Client: The target is a DUF4352 domain-containing protein from Mycobacterium, possibly just one domain of it. Its site consists mostly of loops and strands.

Target: MRRNTALAWILVALAASGCLGARHASAPSINDEVRVGELAFTVTSINLGVPATGHRTVQGVFHVVNLMVQNKGDRPRSVFCQDQTLRDPAGKRYTNVANIESPGDLVRIDPGAKVLVKCAFDVPSGTLPAAIELRDSPYSRGVTVRLLGGG

Starting antibody Fv: VH: QVQLVQSGAEVKKPGASVKVSCKASGYLSASTRFHWVRQAPGQGLEWMGRILFKLGITKYAPRLQDRVTMTRDTSTSTVYMELSSLRSEDTAVYYCARSDTKSREHYTTMDYWGQGTTVTVSS VL: DVVMTQSPLSLPVTLGQPASISCKSSQSLEDDDDYTELNWFQQRPGQSPRRLIYKVSNRSSGVPDRFSGSGSGTDFTLKISRVEAEDVGVYYCMQSQTYPLTFGQGTRLEIK

Folding the sequences together gives this model.
């Protein structure tokens, strides 16, 4: 009687605690490898406030997110800066982005290969880049990587 | 329906600078790139550089990087190429050309070209 | 820099006959055709260049199917199955795989 009621509450409390614990587990950050589908992303660094040549200062800075992307699968895959979302501390999304490392935006990654990808986000001056949502396609949920967190 | 309309012909003396404009019509995405390509009389095509239109980020041919500057004005959908310290060998037709990426499946390199701008450098 | 080498540089062709233009890169451009940034342009007399082919073998919109592209690695070919009078001009290959973007020297196609 009380044992069955106590077991029910314990299971609910453990499930809620487990969910809260998983949500409060340290989020991935710079230099942590994360898996998104068959791609492994690592944010290796971010260059803040990079000025654009001839650009107006209203949106005149870039945050360049440097990614190492490895194909863990057995078939060719691609990464696309335009699938990635930068967020500020208030959760505002920034998606005005381009690949500045290669002539094309869609970057092929052969099985087992690693590539450096530089995604430049056009943001208002003073925007803090709190997180990046990394995706292997435009439709995936992706994985969030913290960019700020004690500097 | 994309059109690239360039500024008119220029005659310059050695040591001067020239600034050529290219006005785009039609849709311009975040990944739209404008290239500048020149062609000296009787010669082939030489890539000079490109600008990411919305971001303003440039990449220049190493041979020209000390003398070329590319800029844009987003309010008029116009890109500019400026070449300084002109020499007689800079006499050429200067073209702008557009690359665009709409999706993973729809991107093209230099699928639209301007009409060209003749720059003559003579003493 | 990737050097693009075309041959022949001059190509006189009898009207209605096939034509073939070779383009060789000084280094491999890719691992398969879906990611090979090899392009072909046509420049008619007095006109701006026009893209014919992108990614080795894909025809641009409005390009007749008598134009075809092929190749891989370092060796690429543009073919015209039956040359027509409007095909007179200079043909350029161009790689857009790496910076700087580089063109071949051009092949002048003329009708005999």
């Amino acid at each position: 009687m009380r044992r069955n009621t106590a077991l029910a509450w314990i299971l609910v409390a453990l499930a809620a605690s487990g969910c809260l614990g998983a949500r409060h587990a340290s989020a991935p950050s710079i230099n942590d490898e994360v898996r998104v589908g068959e791609l492994a992303f690592t944010v290796t660094s971010i260059n803040l406030g990079v000025p654009a040549t001839g650009h107006r200062t209203v949106q005149g800075v870039f945050h360049v997110v440097n990614l190492m992307v490895q194909n863990k699968g057995d078939r060719p895959r691609s990464v696309f800066c335009q699938d990635q979302t930068l967020r500020d501390p208030a959760g505002k999304r920034y998606t005005n982005v381009a690949n500045i490392e290669s002539p094309g935006d869609l970057v092929r990654i052969d099985p087992g290969a690693k590539v450096l990808v530089k995604c430049a986000f056009d943001v208002p001056s003073g925007t803090l880049p709190a997180a990046i949502e990394l995706r292997d396609s435009p439709y995936s949920r992706g994985v969030t990587v913290r960019l700020l967190g004690g500097g | 329906q994309v059109q690239l309309v360039q500024s008119g012909a220029e005659v310059k003396k050695p040591g001067a600078s020239v600034k050529v404009s290219c006005k785009a019509s039609g849709y311009l995405s975040a990944s739209t790139r404008f290239h500048w390509v020149r062609q000296a009389p009787g010669q082939g095509l030489e890539w000079m550089g490109r600008i990411l239109f919305k971001l303003g980020i440039t990449k220049y041919a190493p041979r020209l990087q000390d003398r070329v500057t590319m800029t844009r004005d987003t309010s008029t959908s116009t890109v500019y190429m400026e070449l300084s310290s002109l020499r007689s060998e800079d006499t050429a037709v200067y073209y702008c050309a557009r690359s665009d990426t709409k999706s993973r499946e729809h991107y093209t390199t230099m699928d639209y070209w301007g009409q060209g701008t003749t720059v003559t450098v003579s003493s | 820099d990737v050097v693009m080498t075309q041959s022949p540089l001059s190509l006189p062709v009898t009207l209605g006959q096939p034509a073939s233009i070779s383009c060789k890169s000084s280094q491999s451009l890719e691992d398969d055709d879906d990611y090979t940034e090899l392009n072909w342009f046509q420049q008619r007399p007095g006109q701006s260049p026009r893209r014919l082919i992108y990614k080795v073998s894909n025809r641009s919109s409005g390009v007749p199917d008598r134009f075809s592209g092929s190749g891989s690695g370092t060796d690429f070919t543009l073919k015209i199955s039956r040359v027509e009078a409007e095909d007179v001009g200079v043909y350029y290959c161009m790689q857009s795989q790496t910076y700087p973007l580089t063109f071949g020297q051009g092949t002048r196609l003329e009708i005999k």

Consultant: All structures and binding outcomes here are computational predictions, not measurements. Numbering is sequential along each chain. Binder residues carry VH or VL; unlabelled residues are the target's.

Client: Is VH A30I + VL D31N an improvement or a regression over the start?

Consultant: A predicted improvement, making it the incumbent, the design the next variant builds on. VH A30 meets only N96, whereas isoleucine also reaches F62, V97, A98 and D122. VL 31 stays peripheral either way. Added hydrophobic burial is the likely reason, though neither replacement is isolated.

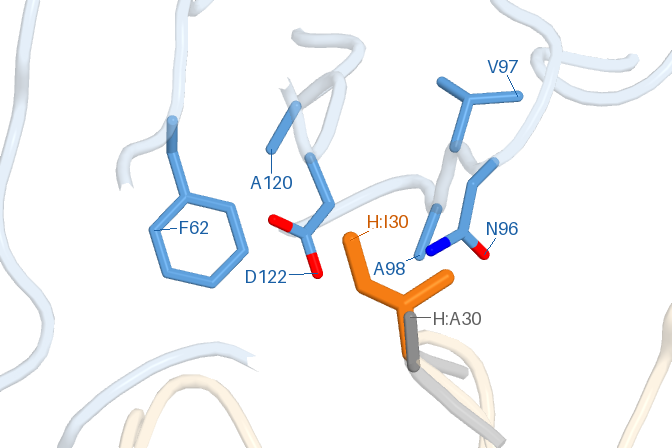
VH A30I near F62, N96, V97, A98 and D122, with the old side chain gray and overlaid on the new pose, the new one orange and target residues blue. Here and below, any dashes link polar atoms that lie close in one sampled model; only those that persist from model to model count as bonds in the text.

Client: Does VH K54H make this a better binder?

Consultant: No, predicted binding is about the same. Lysine has no stable partner; histidine rests against H55, V58 and F62 and hydrogen-bonds to T57. VH E105 loses its bond to Y139, perhaps offsetting the gains.

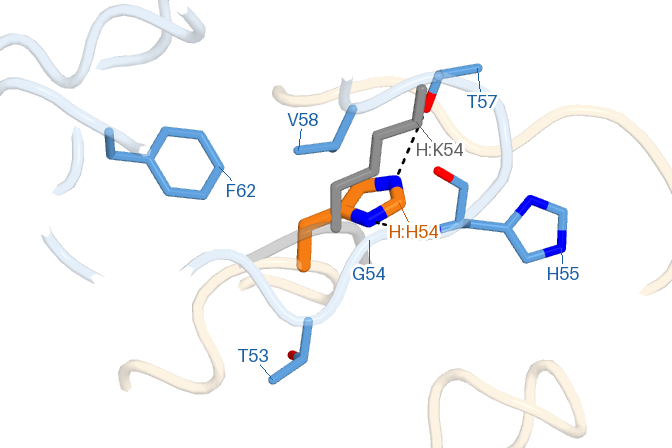
VH K54H with H55, T57, V58 and F62.

Client: Say whether VH L55W raises binding.

Consultant: It doesn't; computed binding is flat. Tryptophan keeps leucine's F62 contact and adds A98, I100, A120 and a backbone bond with T53. VH I30 loses A98, so the large ring may partly just redistribute packing.

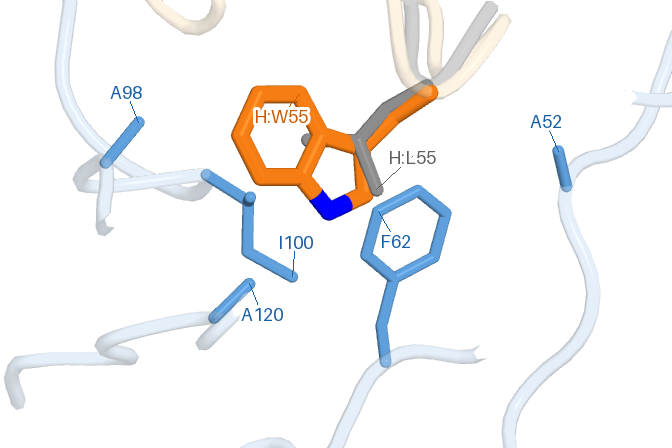
VH L55W with F62, A98, I100 and A120.

Client: Could you say whether VH F53Y + VH R104L is favourable?

Consultant: It is predicted to be unfavourable. VH 53 has no lasting contact either way. VH R104 forms a salt bridge with D83, bonds to S78 and the D136 backbone, and lies against F80, L106 and P138. Leucine holds none of these, and the pose shifts, making the missing arginine the likelier cause.

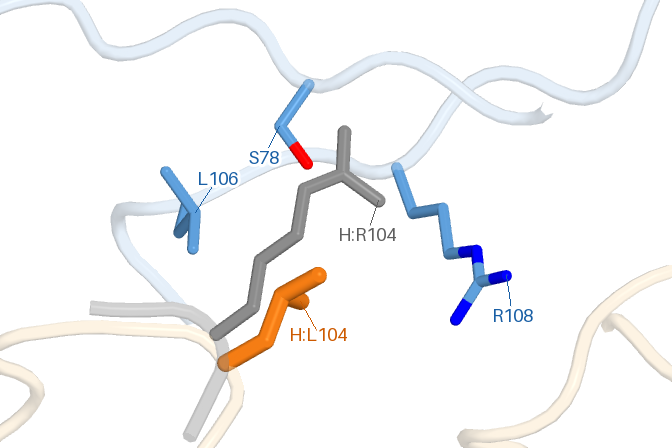
VH R104L near S78, L106 and R108, with the old binder overlaid on the new pose.

Client: How does VH I30L + VH R33E + VH R104Y + VL S28W affect the favourability of binding?

Consultant: It drops sharply in the prediction, and the binder repositions. VH R33's salt bridge with D105 and bonds to the N99 and P103 backbones give way to a glutamate that probably repels D105. VH L30 leaves the F62 patch for Q82. VH Y104 keeps arginine's packing but offers D83 only a hydrogen bond, and VL 28 loses its backbone bond to R108. The individual costs cannot be separated.

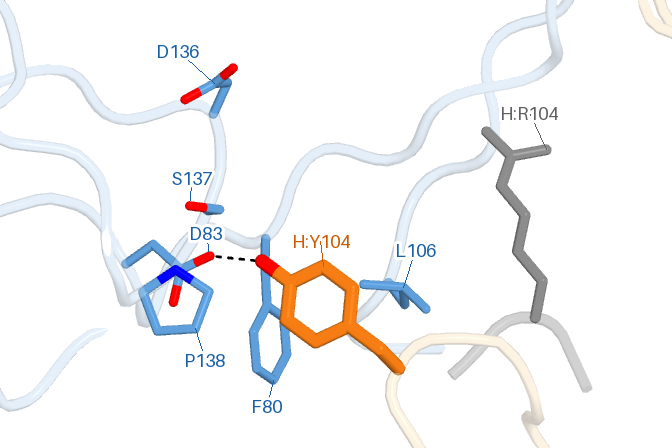
VH R104Y near F80, D83, L106 and P138, with the old binder overlaid on the new pose.

Client: Does VL Y35L favour or disfavour binding?

Consultant: Neither, as modelled. Both side chains lean on L106, suggesting that this contact needs no aromatic ring.

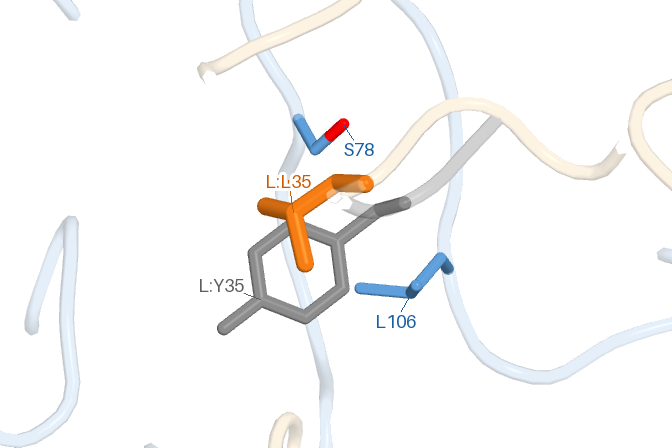
VL Y35L with S78 and L106.

Client: Is VH F53N an improvement or a regression over the incumbent?

Consultant: Neither; it is predicted to perform on par. Neither residue engages the target steadily, which probably explains the tolerance.

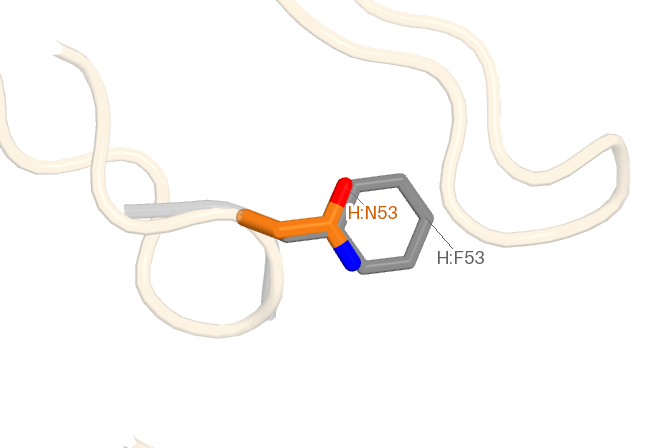
VH F53N, with no target residue near enough to draw.

Client: Does VH L55Y + VL E30Y make a better binder?

Consultant: No, expected binding is much the same. VH Y55 keeps F62, adds A98, and bonds to the T53 and A120 backbones. VL Y30 trades a backbone bond to R108 for packing against R108 and D110. Bonds from VH E105 to Y139 and VL S28 to R108 also disappear, possibly cancelling the gains.

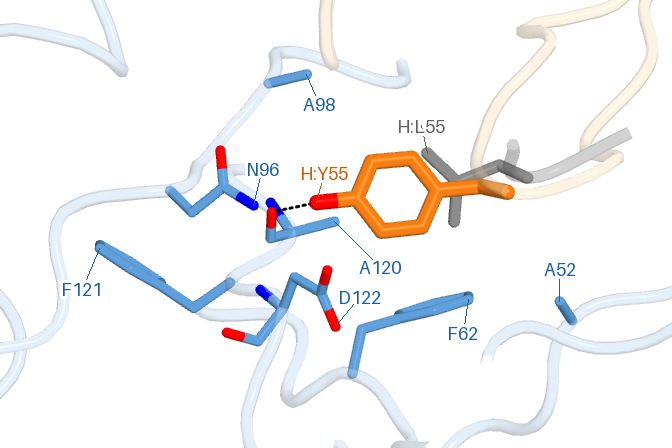
VH L55Y with F62, A98 and A120.

Client: Say whether VH R104L + VL Y99L raises binding.

Consultant: It doesn't; it lowers predicted binding. VH L104 still touches F80 and L106, but cannot supply arginine's hydrogen bonds or D83 salt bridge. VL L99 keeps P103 while losing tyrosine's packing and hydrogen bond with S102. Either loss could contribute.

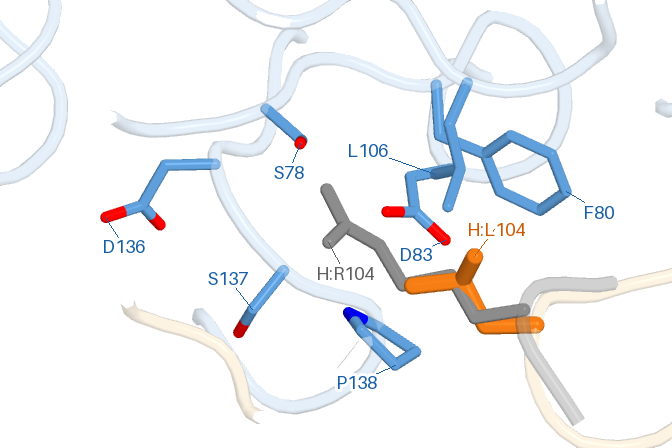
VH R104L with F80, D83, L106 and D136.

Client: Is VH L52K + VL D32S a favourable change?

Consultant: No, it is modelled as unfavourable. VH 52 swaps hydrophobic contact with I100 for bonds to the N99 and I100 backbones. VL 32 swaps its S78 bond for bonds to P76 and R77. Meanwhile, VH R33, VL S28 and VL Y99 each lose a bond. The new polar contacts may not repay that disruption.

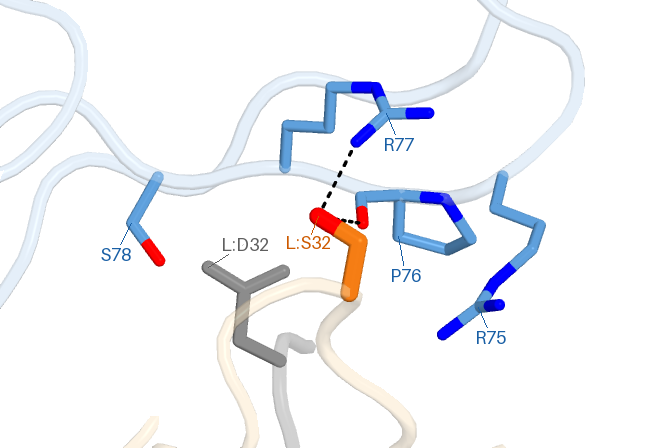
VL D32S with R75, P76, R77 and S78.

Client: How does VL Y35N affect the favourability of binding?

Consultant: It goes up in the prediction, and this variant becomes the incumbent. Asparagine keeps tyrosine's L106 contact and adds a hydrogen bond to S78. Since similarly sized leucine brings no gain, the polar amide probably matters more than the smaller size, although contacts elsewhere also rearrange.

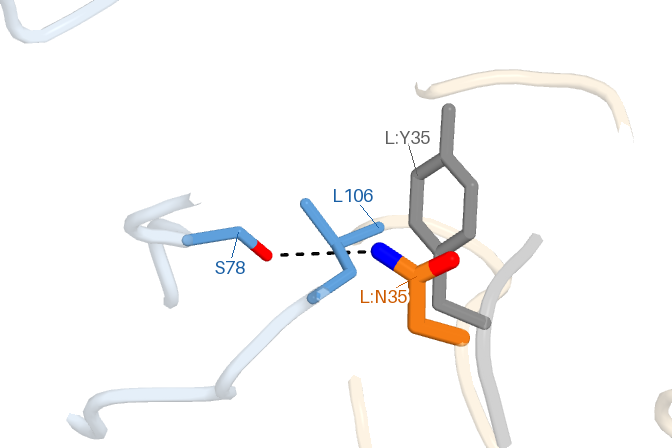
VL Y35N near S78 and L106, with the old binder overlaid on the new pose.

Client: Comment on whether VH I57V + VH Y107K + VL S96Y + VL T98N favours or disfavours binding.

Consultant: It disfavours computed binding. VH Y107 lies against G104 and D105 and bonds to the latter's backbone; lysine loses all of this. VH V57 only grazes I100, both VL positions remain marginal, and the pose moves. The lost tyrosine is a plausible but unproven cause.

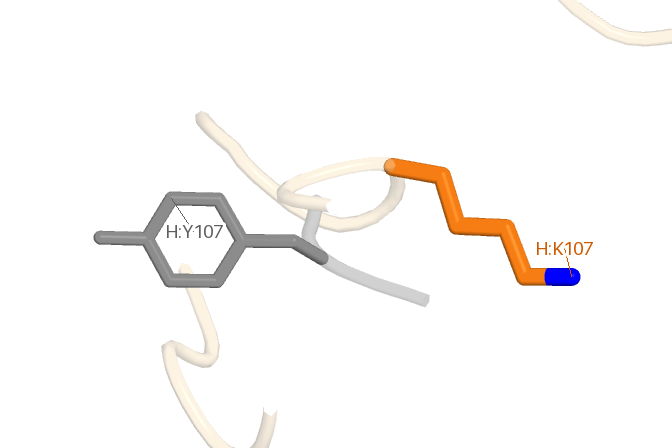
VH Y107K, with the old binder overlaid on the new pose and no target residue near enough to draw.

Client: Is VH R33L + VH L55I an improvement or a regression?

Consultant: A predicted regression. VH L33 merely brushes P103, giving up arginine's D105 salt bridge and bonds to the target backbone. VH I55 keeps F62 and exchanges A120 for I100. Because VH 55 tolerates other replacements, suspicion falls on the missing arginine.

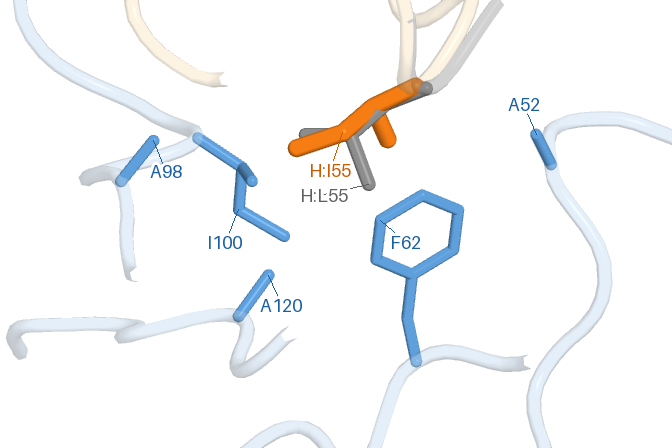
VH L55I with F62, I100 and A120.

Client: Does VH S31G + VH L52V make a better binder?

Consultant: No, a worse one, as modelled. VH 31 makes only glancing contact before and after. At VH 52, the shorter valine no longer reaches I100, and VH I57 loses that residue too. Although VH L55 picks it up, poorer hydrophobic cover of I100 may be responsible, as may glycine's flexibility.

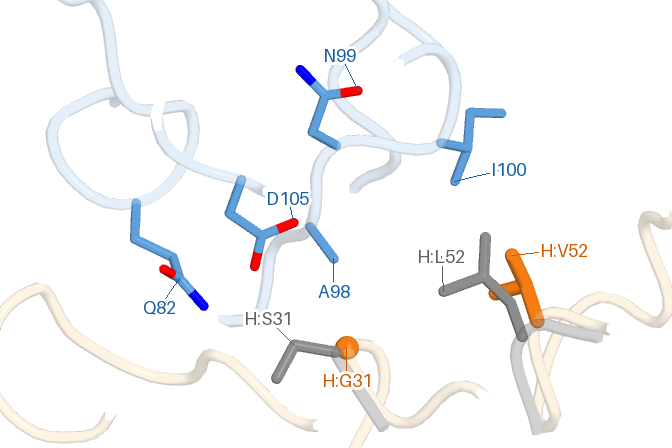
VH S31G + VH L52V with Q82, A98, I100 and D105.

Client: Say whether VL Y99L alone raises binding.

Consultant: It doesn't; predicted binding is flat. Leucine retains P103 and releases S102, whose backbone gains a bond from VH R50. This points to VH R104L as the liability in their earlier pairing, though the incumbent now differs.

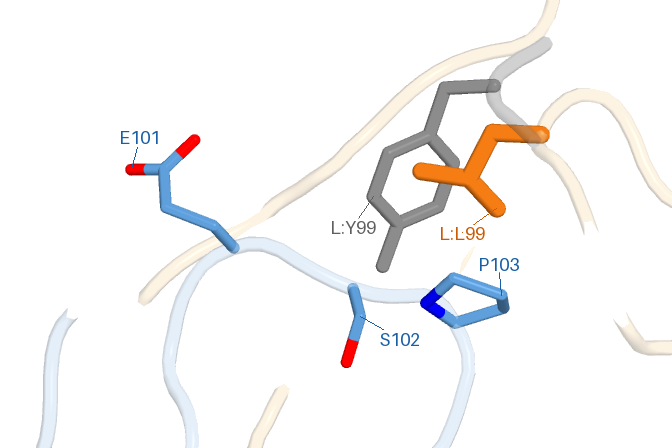
VL Y99L with E101, S102 and P103.

Client: Could you say whether VH I57V + VH D100E + VH T101S + VL E30D is favourable?

Consultant: Yes, it is predicted to be favourable and becomes the incumbent. VH S101 preserves threonine's F80 and D105 contacts, while its backbone gains a bond to Q82. VH V57 still touches I100, VL D30 keeps the backbone bond to R108, and VH 100 remains without a stable partner. Serine may let the loop settle closer, but no single replacement can take the credit.

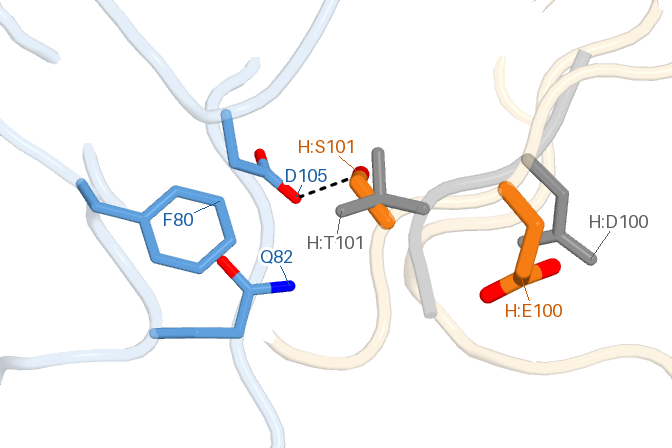
VH T101S + VH D100E with F80, Q82 and D105.

Client: Which design is best overall?

Consultant: This incumbent, predicted to bind far better than the start. It carries VH A30I + VH I57V + VH D100E + VH T101S + VL E30D + VL D31N + VL Y35N.

Its sequence: VH: QVQLVQSGAEVKKPGASVKVSCKASGYLSISTRFHWVRQAPGQGLEWMGRILFKLGVTKYAPRLQDRVTMTRDTSTSTVYMELSSLRSEDTAVYYCARSESKSREHYTTMDYWGQGTTVTVSS VL: DVVMTQSPLSLPVTLGQPASISCKSSQSLDNDDDNTELNWFQQRPGQSPRRLIYKVSNRSSGVPDRFSGSGSGTDFTLKISRVEAEDVGVYYCMQSQTYPLTFGQGTRLEIK

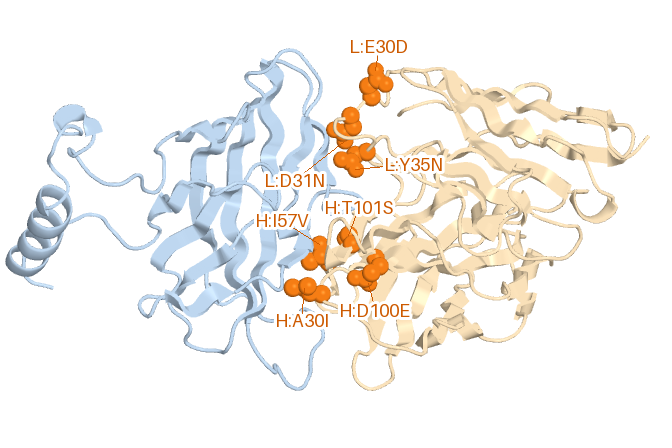
The final complex, with the target pale blue, the binder pale orange and side chains differing from the start as orange spheres.

Client: What does this target want from a binder?

Consultant: The predictions favour arginines at VH 33 and VH 104, paired with D105 and D83, alongside hydrophobic packing from VH I30 near F62 and VH L52 on I100. They also favour a small hydroxyl side chain at VH 101 beside D105, tyrosine at VH 107 by F80 and L106, and asparagine at VL 35 by L106. Only that last preference rests on a lone replacement, and its S78 bond is not evident in the final complex.

Designs that remove either arginine, put an acid at VH 33, or shorten or charge VH 52 are all predicted to bind less well. Extra bulk at VH 55 brings no expected gain, so more contacts alone are not enough.